Client: The target is a bacterial PIN domain nuclease: MPYLFDTDTYIFLSAGNKSIKQKIDEVGDSQISLSSITVAELYFGIFQSKKVQENLKAIQKNIEKLEIFNFNKHTAKIFGRLKAHLKQKGAPIADMDLAIAAIAIHHDCILITHNTKHFEAIPELLVEDWYR

The starting design is a 66-residue minibinder: SIFEDVMTEQTPDQERIQEVIVRIQDAIYDGEDHEALVAELKDLIENGKLSALLYGLAQRVVAEGE

Here is the predicted structure of the unmutated complex.
Amino acid sequence: MPYLFDTDTYIFLSAGNKSIKQKIDEVGDSQISLSSITVAELYFGIFQSKKVQENLKAIQKNIEKLEIFNFNKHTAKIFGRLKAHLKQKGAPIADMDLAIAAIAIHHDCILITHNTKHFEAIPELLVEDWYR
Amino acid sequence: SIFEDVMTEQTPDQERIQEVIVRIQDAIYDGEDHEALVAELKDLIENGKLSALLYGLAQRVVAEGE
């Protein structure tokens, strides 16, 4: 079963979270993907940092090893359906989180996030928390 | 392995800031008071050695909690 990290999960891993690392070792690192949404958020954080060039080299090297799932016309359709559904339920979520969820659904991934409550209202989405 | 080269410096500062971030995010979602936690996060940002990505996340969480 493939896994998709949300942005915070990747950042916690990069900061040394041992629980996330242990889970990666258990499932196999070839099973882990990022979305292009997360990649954009990581670059934003790096371009606001003090050592931009050093941090760019590091992140680009790591990203080149990962499978990146893009937001495209297929995930856009899922996004629109989910957003309409959540509006009807009065349970909207941030668009960036919803885009990541749409990508996870399209690729039949389990979304890995600590913010599991944010996603409870989304049908079809499988969620796990590897933070602890 | 793909993730062996991911930059990790396993410091007590980074472990603590991760826990404070999580507690703030949960408190915001639950509509609970988080003022003291945000103040603690600000102190950790100013006094701790953080990776660039964790620093950026921490700054975002401070803004969300204010």

Where do they meet?

Consultant: The binder's opening loop lies near target Leu13, Asp29 and Asn62. Its helix 1 crosses target Phe12, Tyr131 and Lys117, and helix 3 covers Asp8 and Ile11. All structures and binding effects here are computed estimates, untested by experiment. Swaps and bare position numbers refer to the binder; named residues are the target's unless marked otherwise.

Client: What happens with D5P, Q18D, L57K and R60D?

Consultant: Loop position 5 pairs with Lys65, and 18 on helix 1 touches Phe12, Ala15 and Tyr131. On helix 3, 57 meets Asp8, Ile11 and Phe12, while 60 pairs with Asp8. The mutant is predicted to be severely damaging. No reliable binding arrangement emerges, plausibly because charges land on a hydrophobic patch and an acid faces Asp8.

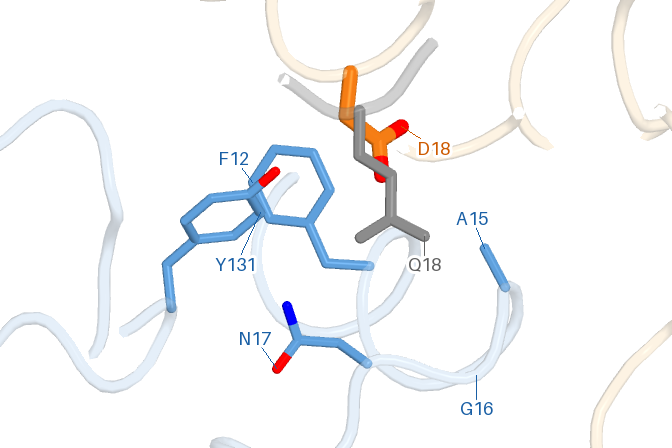
Q18D near target Phe12, Ala15 and Tyr131, with the old side chain gray, the new orange and the target blue. These views use one predicted model apiece and draw its polar contacts as dashes; a bond that most other predictions lack is treated as absent in the text.

Client: Q18R with V22I?

Consultant: Both helix 1 positions touch Phe12 and Tyr131, with 22 also reaching His114. Predicted binding is reduced. Isoleucine keeps its partners, but arginine retains only Ala15, so lost aromatic packing may be responsible.

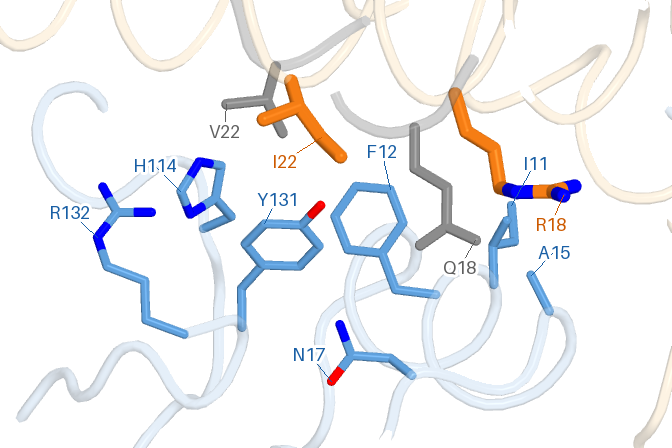
V22I and Q18R near target Phe12, Ala15 and Tyr131.

Client: S1E, M7Q, E9D and A52P?

Consultant: In the loop, 1 hydrogen-bonds to Asp29, 7 grazes Ser14 and 9 grazes Ala15; 52 on helix 3 brushes Ser49 and Asn55. This mutant is less likely to bind, by the model. Position 7 gains Leu13 and Lys21, and proline rests on Asn55, but the new glutamate probably repels Asp29.

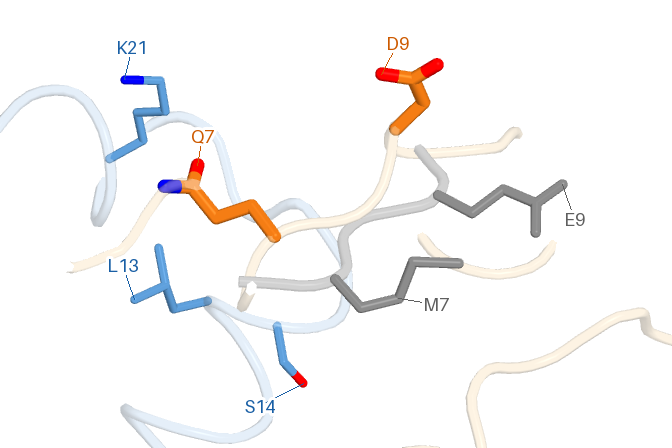
M7Q and E9D, with target Leu13, Ser14 and Lys21.

Client: V6A, Q18M, V22I and Y29Q?

Consultant: Besides the pair over Phe12, these affect loop position 6, against Ser14 and Asn62, and 29 on helix 1, against Lys117 and His118. Predicted binding is essentially unchanged. Methionine keeps both aromatic partners and adds Asn17, perhaps offsetting alanine's loss of Ser14 and glutamine's trade of packing for a hydrogen bond to Asn115.

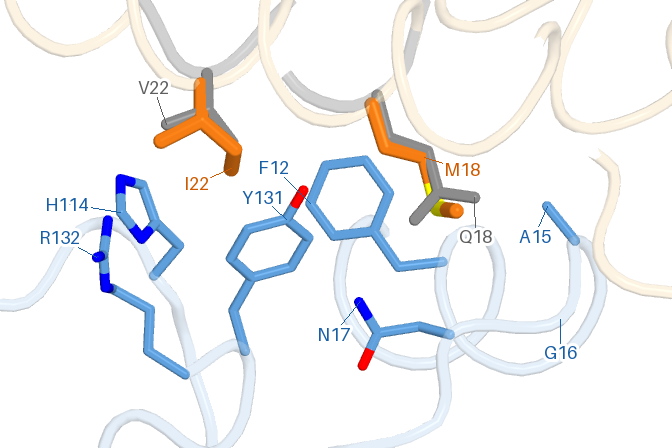
Q18M and V22I near target Phe12, Asn17 and Tyr131.

Client: E9R and D30Q?

Consultant: Position 9 hardly reaches Ala15, whereas 30 on helix 1 forms a salt bridge with Lys117. The pair is expected to reduce affinity. Neither replacement holds a steady contact, making the lost bridge the likelier cause.

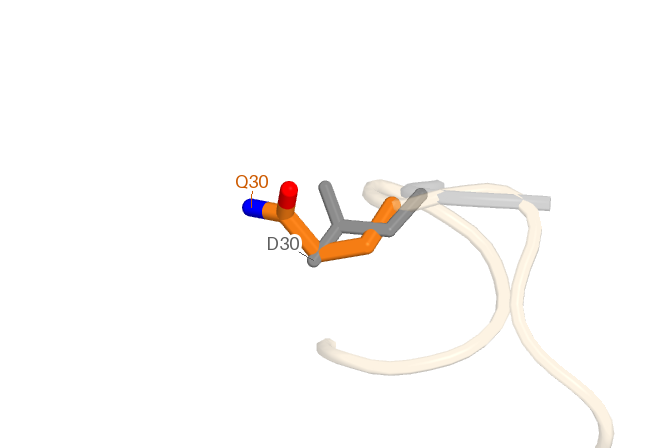
D30Q, with the old binder overlaid on the new pose and no target residue close enough to draw.

Client: Q14R, E19Y, D26E and L54F?

Consultant: Along helix 1, 14 hydrogen-bonds to Ala15, 19 bonds through its backbone to Tyr131, and 26 skims His114. On helix 3, 54 touches Ile11 and Ala15. Predicted binding is greatly reduced. The binder shifts and 14 and 19 disengage, which apparently outweighs the glutamate's new links to His114 and Arg132.

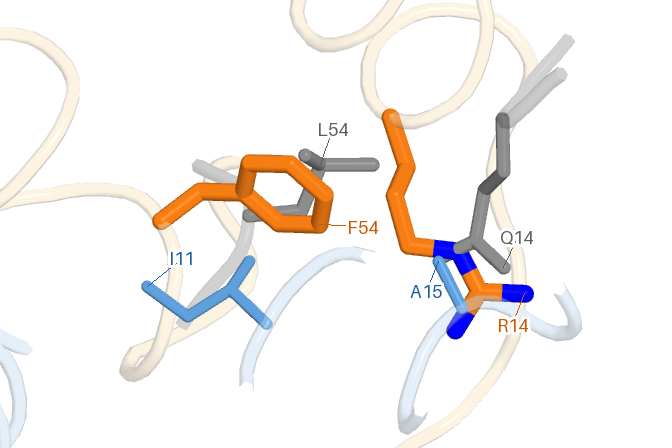
L54F and Q14R near target Ile11 and Ala15.

Client: Y29F and G56F?

Consultant: The tyrosine lies against Lys117 and His118, bonding to the lysine's backbone; the helix 3 glycine has no lasting contact. The pair is predicted to be highly advantageous and becomes the incumbent. Position 29 keeps its packing without the hydrogen bond, while the new ring at 56 covers Phe44 and Gly45. Burying that unused surface probably drives the gain, though neither swap appears alone.

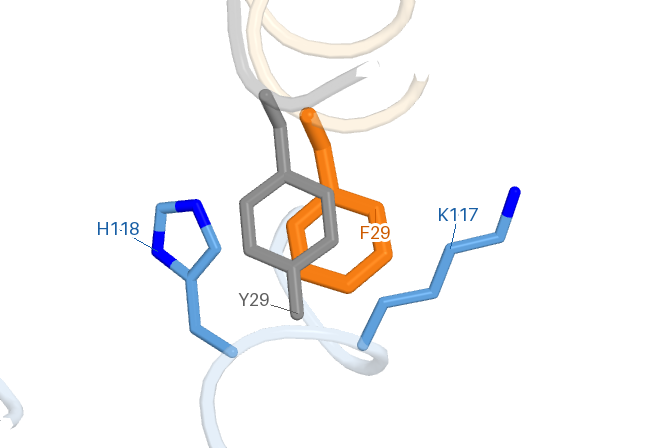
Y29F beside target Lys117 and His118.

Client: Q10L and Q18M?

Consultant: Loop position 10 rests on Gly16, and 18 on Phe12 and Tyr131. They are predicted to be tolerated, without displacing the incumbent. Leucine keeps Gly16, and methionine spans Phe12, Ala15, Asn17 and Tyr131, suggesting that a long, neutral side chain suffices at 18.

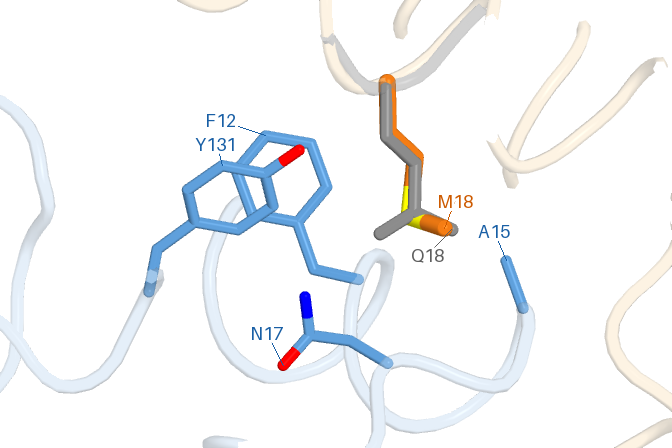
Q18M among target Phe12, Ala15, Asn17 and Tyr131.

Client: I2V, M7I, Q10L and P12A?

Consultant: In the loop, 2 touches Asp29, Lys65 and Leu66; 7 touches Leu13, Gly16 and Lys21; and 10 touches Gly16. Position 12 on helix 1 has no steady partner. Predicted binding is improved, making this the incumbent, with both phenylalanine swaps retained. Valine adds a backbone bond to Asn62, leucine reaches Lys18, and binder Phe3 gains Tyr10 and Asn62. The loop may seat better, but no single swap earns the credit.

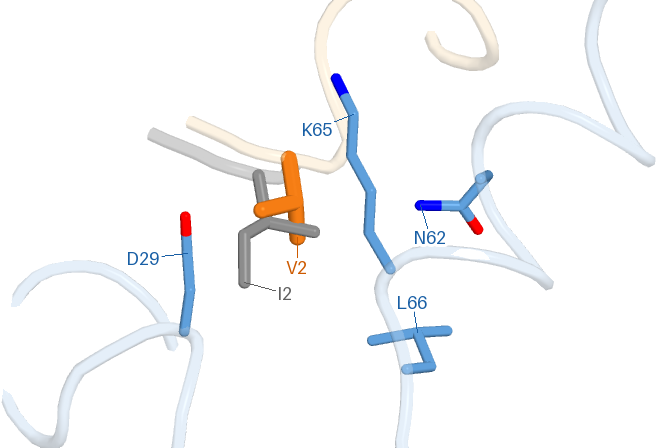
I2V among target Asp29, Asn62, Lys65 and Leu66.

Client: T8I, E19R, L54Y and F56M?

Consultant: Loop position 8 hydrogen-bonds to Ser14, 19 now engages Tyr131 and Arg132, 54 touches Ala15, and 56 covers Phe44 and Gly45. Expected affinity falls sharply. Isoleucine loses the side-chain bond, tyrosine moves to Ile11, and methionine trades Gly45 for Glu41. Arginine disengages, plausibly repelled by Arg132.

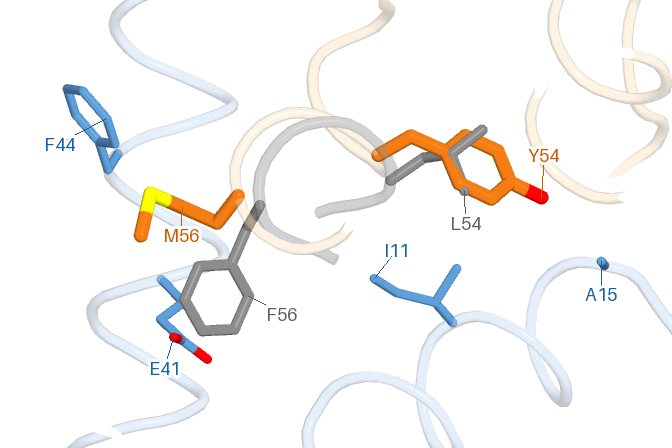
F56M and L54Y near target Ile11, Ala15, Glu41 and Phe44, with the old binder overlaid on the new pose.

Client: L10V and L57T?

Consultant: The first leucine touches Gly16 and Lys18, the second Asp8, Ile11 and Phe12. The model makes binding much less likely. Valine loses Lys18, and threonine bonds to Asp8 but loses Phe12. Both seem too short.

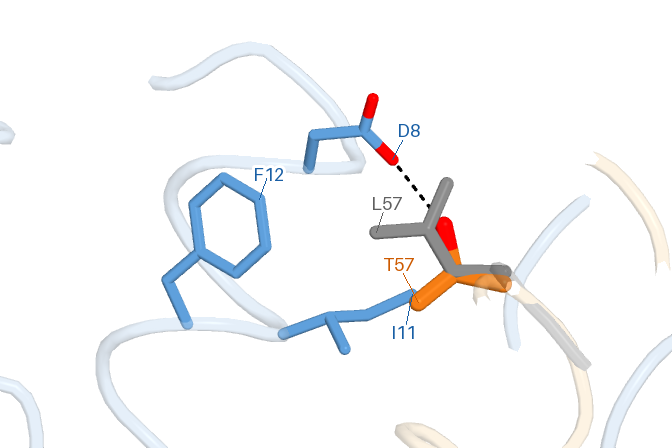
L57T beside target Asp8, Ile11 and Phe12.

Client: V6A, L10Q, V22I and F29Y?

Consultant: Position 6 now touches Ala58 and Asn62, 10 meets Gly16 and Lys18, 22 sits over Phe12, and 29 lies against Lys117 and His118. The combination is predicted to be very damaging. The helix swaps keep their partners, while the loop loses Ala58 and Lys18. Thinner loop packing could contribute, although V6A also appears in a tolerated mutant.

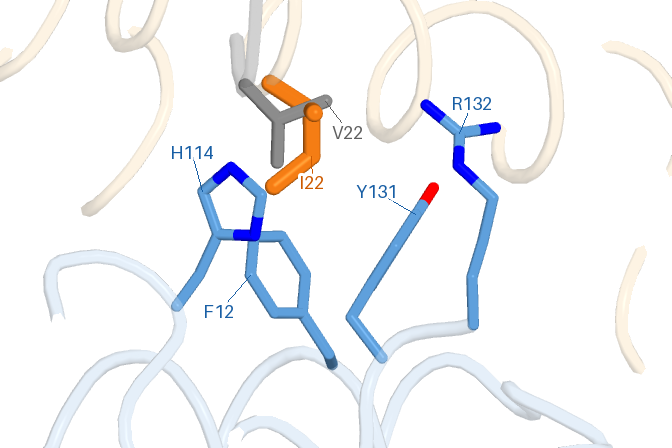
V22I among target Phe12, His114, Tyr131 and Arg132.

Client: F3I, E19D, D26N and R60M?

Consultant: The loop's ring at 3 nestles among Tyr10, Leu13, Ile24, Ile32 and Leu66. Position 19 pairs with Arg132, 26 bonds to His114, and 60 bridges Asp8 and Glu41. Predicted binding is drastically reduced. The model finds no dependable placement, perhaps because a hydrophobic anchor shrinks as the bridges at 60 disappear.

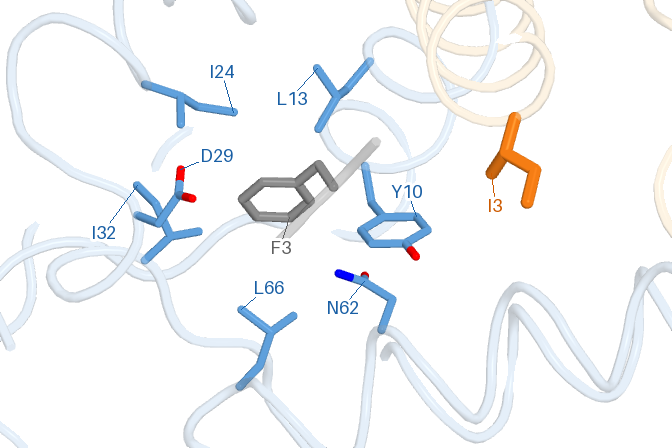
F3I overlaid on the earlier design's pose, near target Tyr10, Leu13, Ile24 and Leu66.

Client: L10F and L57V?

Consultant: These leucines reach Gly16 and Lys18, and Asp8, Ile11 and Phe12, respectively. The swaps are expected to reduce affinity substantially. The ring moves to Ala15, and valine keeps only Asp8, suggesting that shape matters as well as hydrophobicity.

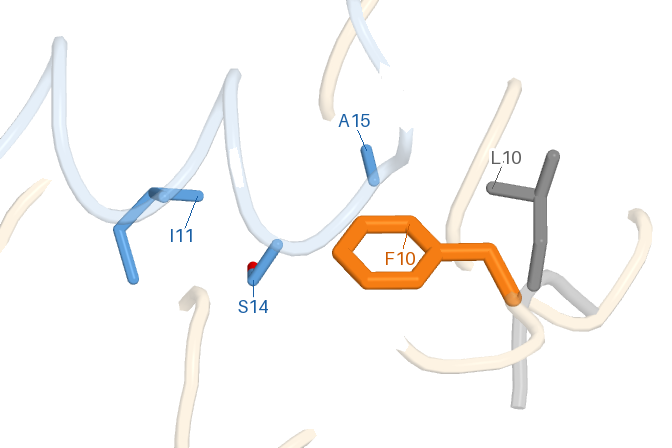
L10F near target Ile11, Ser14 and Ala15, with the old binder overlaid on the new pose.

Client: F3M and F56W?

Consultant: One ring fills the pocket around Leu13 and Ile32; the other covers Phe44 and Gly45. This mutant is far less likely to bind, by the model. Tryptophan adds Ile11 and Glu41, but methionine loses Tyr10, Leu13, Ile32 and Asn62. An underfilled pocket is the more apparent explanation.

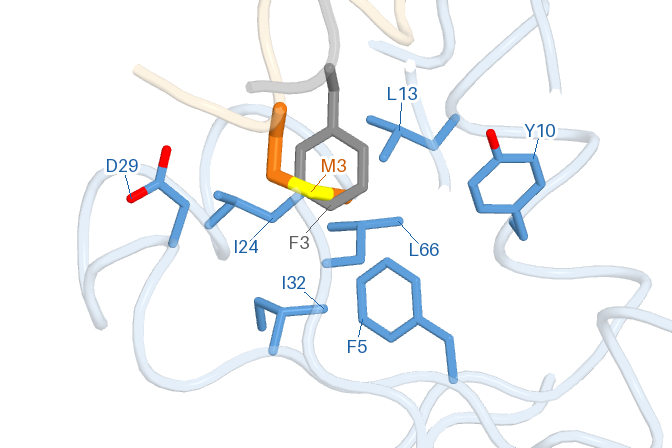
F3M near target Leu13, Ile24, Asp29 and Leu66.

Client: Q18N and V22N?

Consultant: Both positions lie over Phe12 and Tyr131, with 18 also bonding to Ala15. Predicted binding drops steeply. Position 18 loses Ala15 and its packing against Tyr131, while 22 bonds to His114 but leaves Phe12. Short polar side chains probably cover these rings poorly.

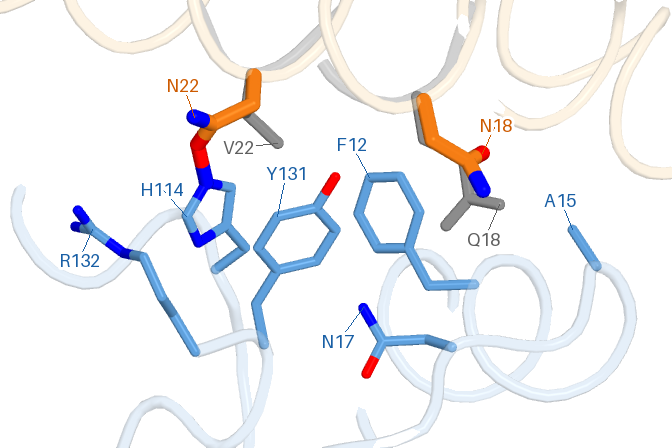
Q18N and V22N near target Phe12, His114 and Tyr131.

Client: I21N and F56Y?

Consultant: Position 21 on helix 1 leans on Phe12, and 56 on Phe44 and Gly45. Together they are predicted to be strongly damaging. Tyrosine keeps its packing and bonds to Glu41, whereas asparagine scarcely reaches Phe12, so lost hydrophobic cover is the likelier cause.

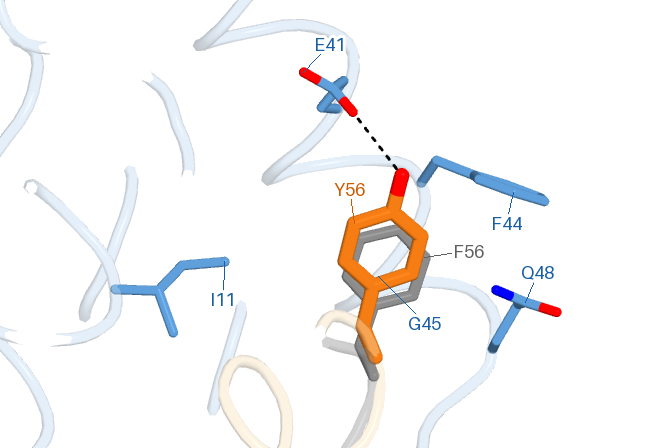
F56Y beside target Glu41, Phe44 and Gly45.

Client: I7S and F29W?

Consultant: The isoleucine touches Leu13 and Lys21, the phenylalanine Lys117 and His118. Expected affinity is reduced. Tryptophan keeps both partners; serine bonds to the Leu13 backbone but loses Lys21, perhaps loosening the loop.

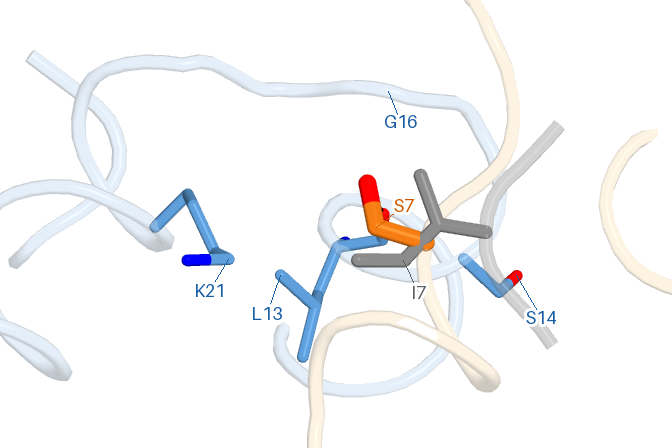
I7S near target Leu13 and Lys21.

Client: Q18S and L57I?

Consultant: Position 18 spans Phe12, Ala15 and Tyr131, and 57 spans Asp8, Ile11 and Phe12. Predicted binding is much reduced. Serine loses Ala15 and its packing against Tyr131, and isoleucine loses Phe12, probably from insufficient reach. Binder Phe3 also slips off Tyr10 and Asn62, but that recurs across unrelated mutants and explains little about these swaps.

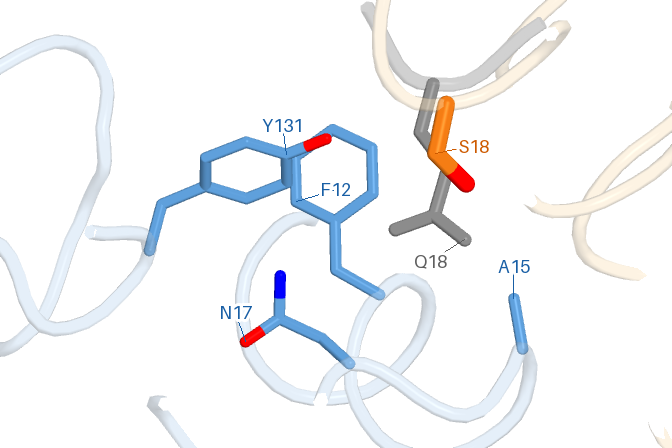
Q18S near target Phe12, Ala15 and Tyr131.

Client: Which design comes out best?

Consultant: The incumbent, carrying I2V, M7I, Q10L, P12A, Y29F and G56F, is far more likely to bind than the start, by the model, and its interface is confidently predicted. Its sequence is: SVFEDVITELTADQERIQEVIVRIQDAIFDGEDHEALVAELKDLIENGKLSALLYFLAQRVVAEGE

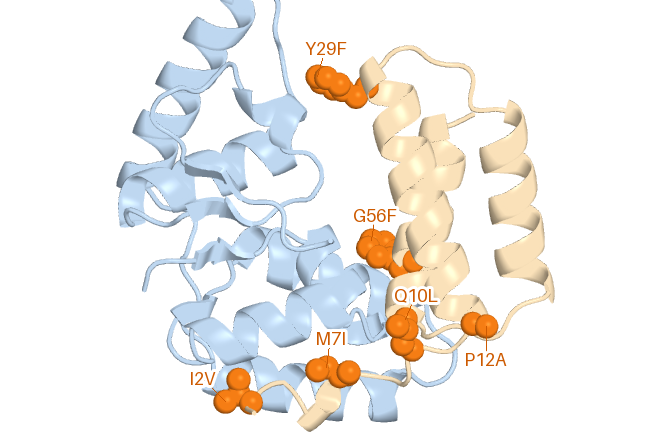
The final complex, with the target pale blue, the binder pale orange and the changed side chains as orange spheres.

Client: What does this target want from a binder?

Consultant: With the caution that every mutant combines swaps, the predictions favor phenylalanine at 3 in the Leu13 pocket, at 56 over Phe44 and Gly45, and at 29 against Lys117 and His118. Around Phe12, they favor leucine at 57, branched hydrophobic residues at 21 and 22, and glutamine or methionine at 18. The loop does best with valine at 2 and 6, isoleucine at 7 and leucine at 10.

They also favor complementary charges: glutamate at 19 for Arg132, aspartate at 30 for Lys117, and arginine at 60 for Asp8 and Glu41. They argue against facing like charges, shortening the side chains around Phe12, and giving up hydrophobic packing for a hydrogen bond there.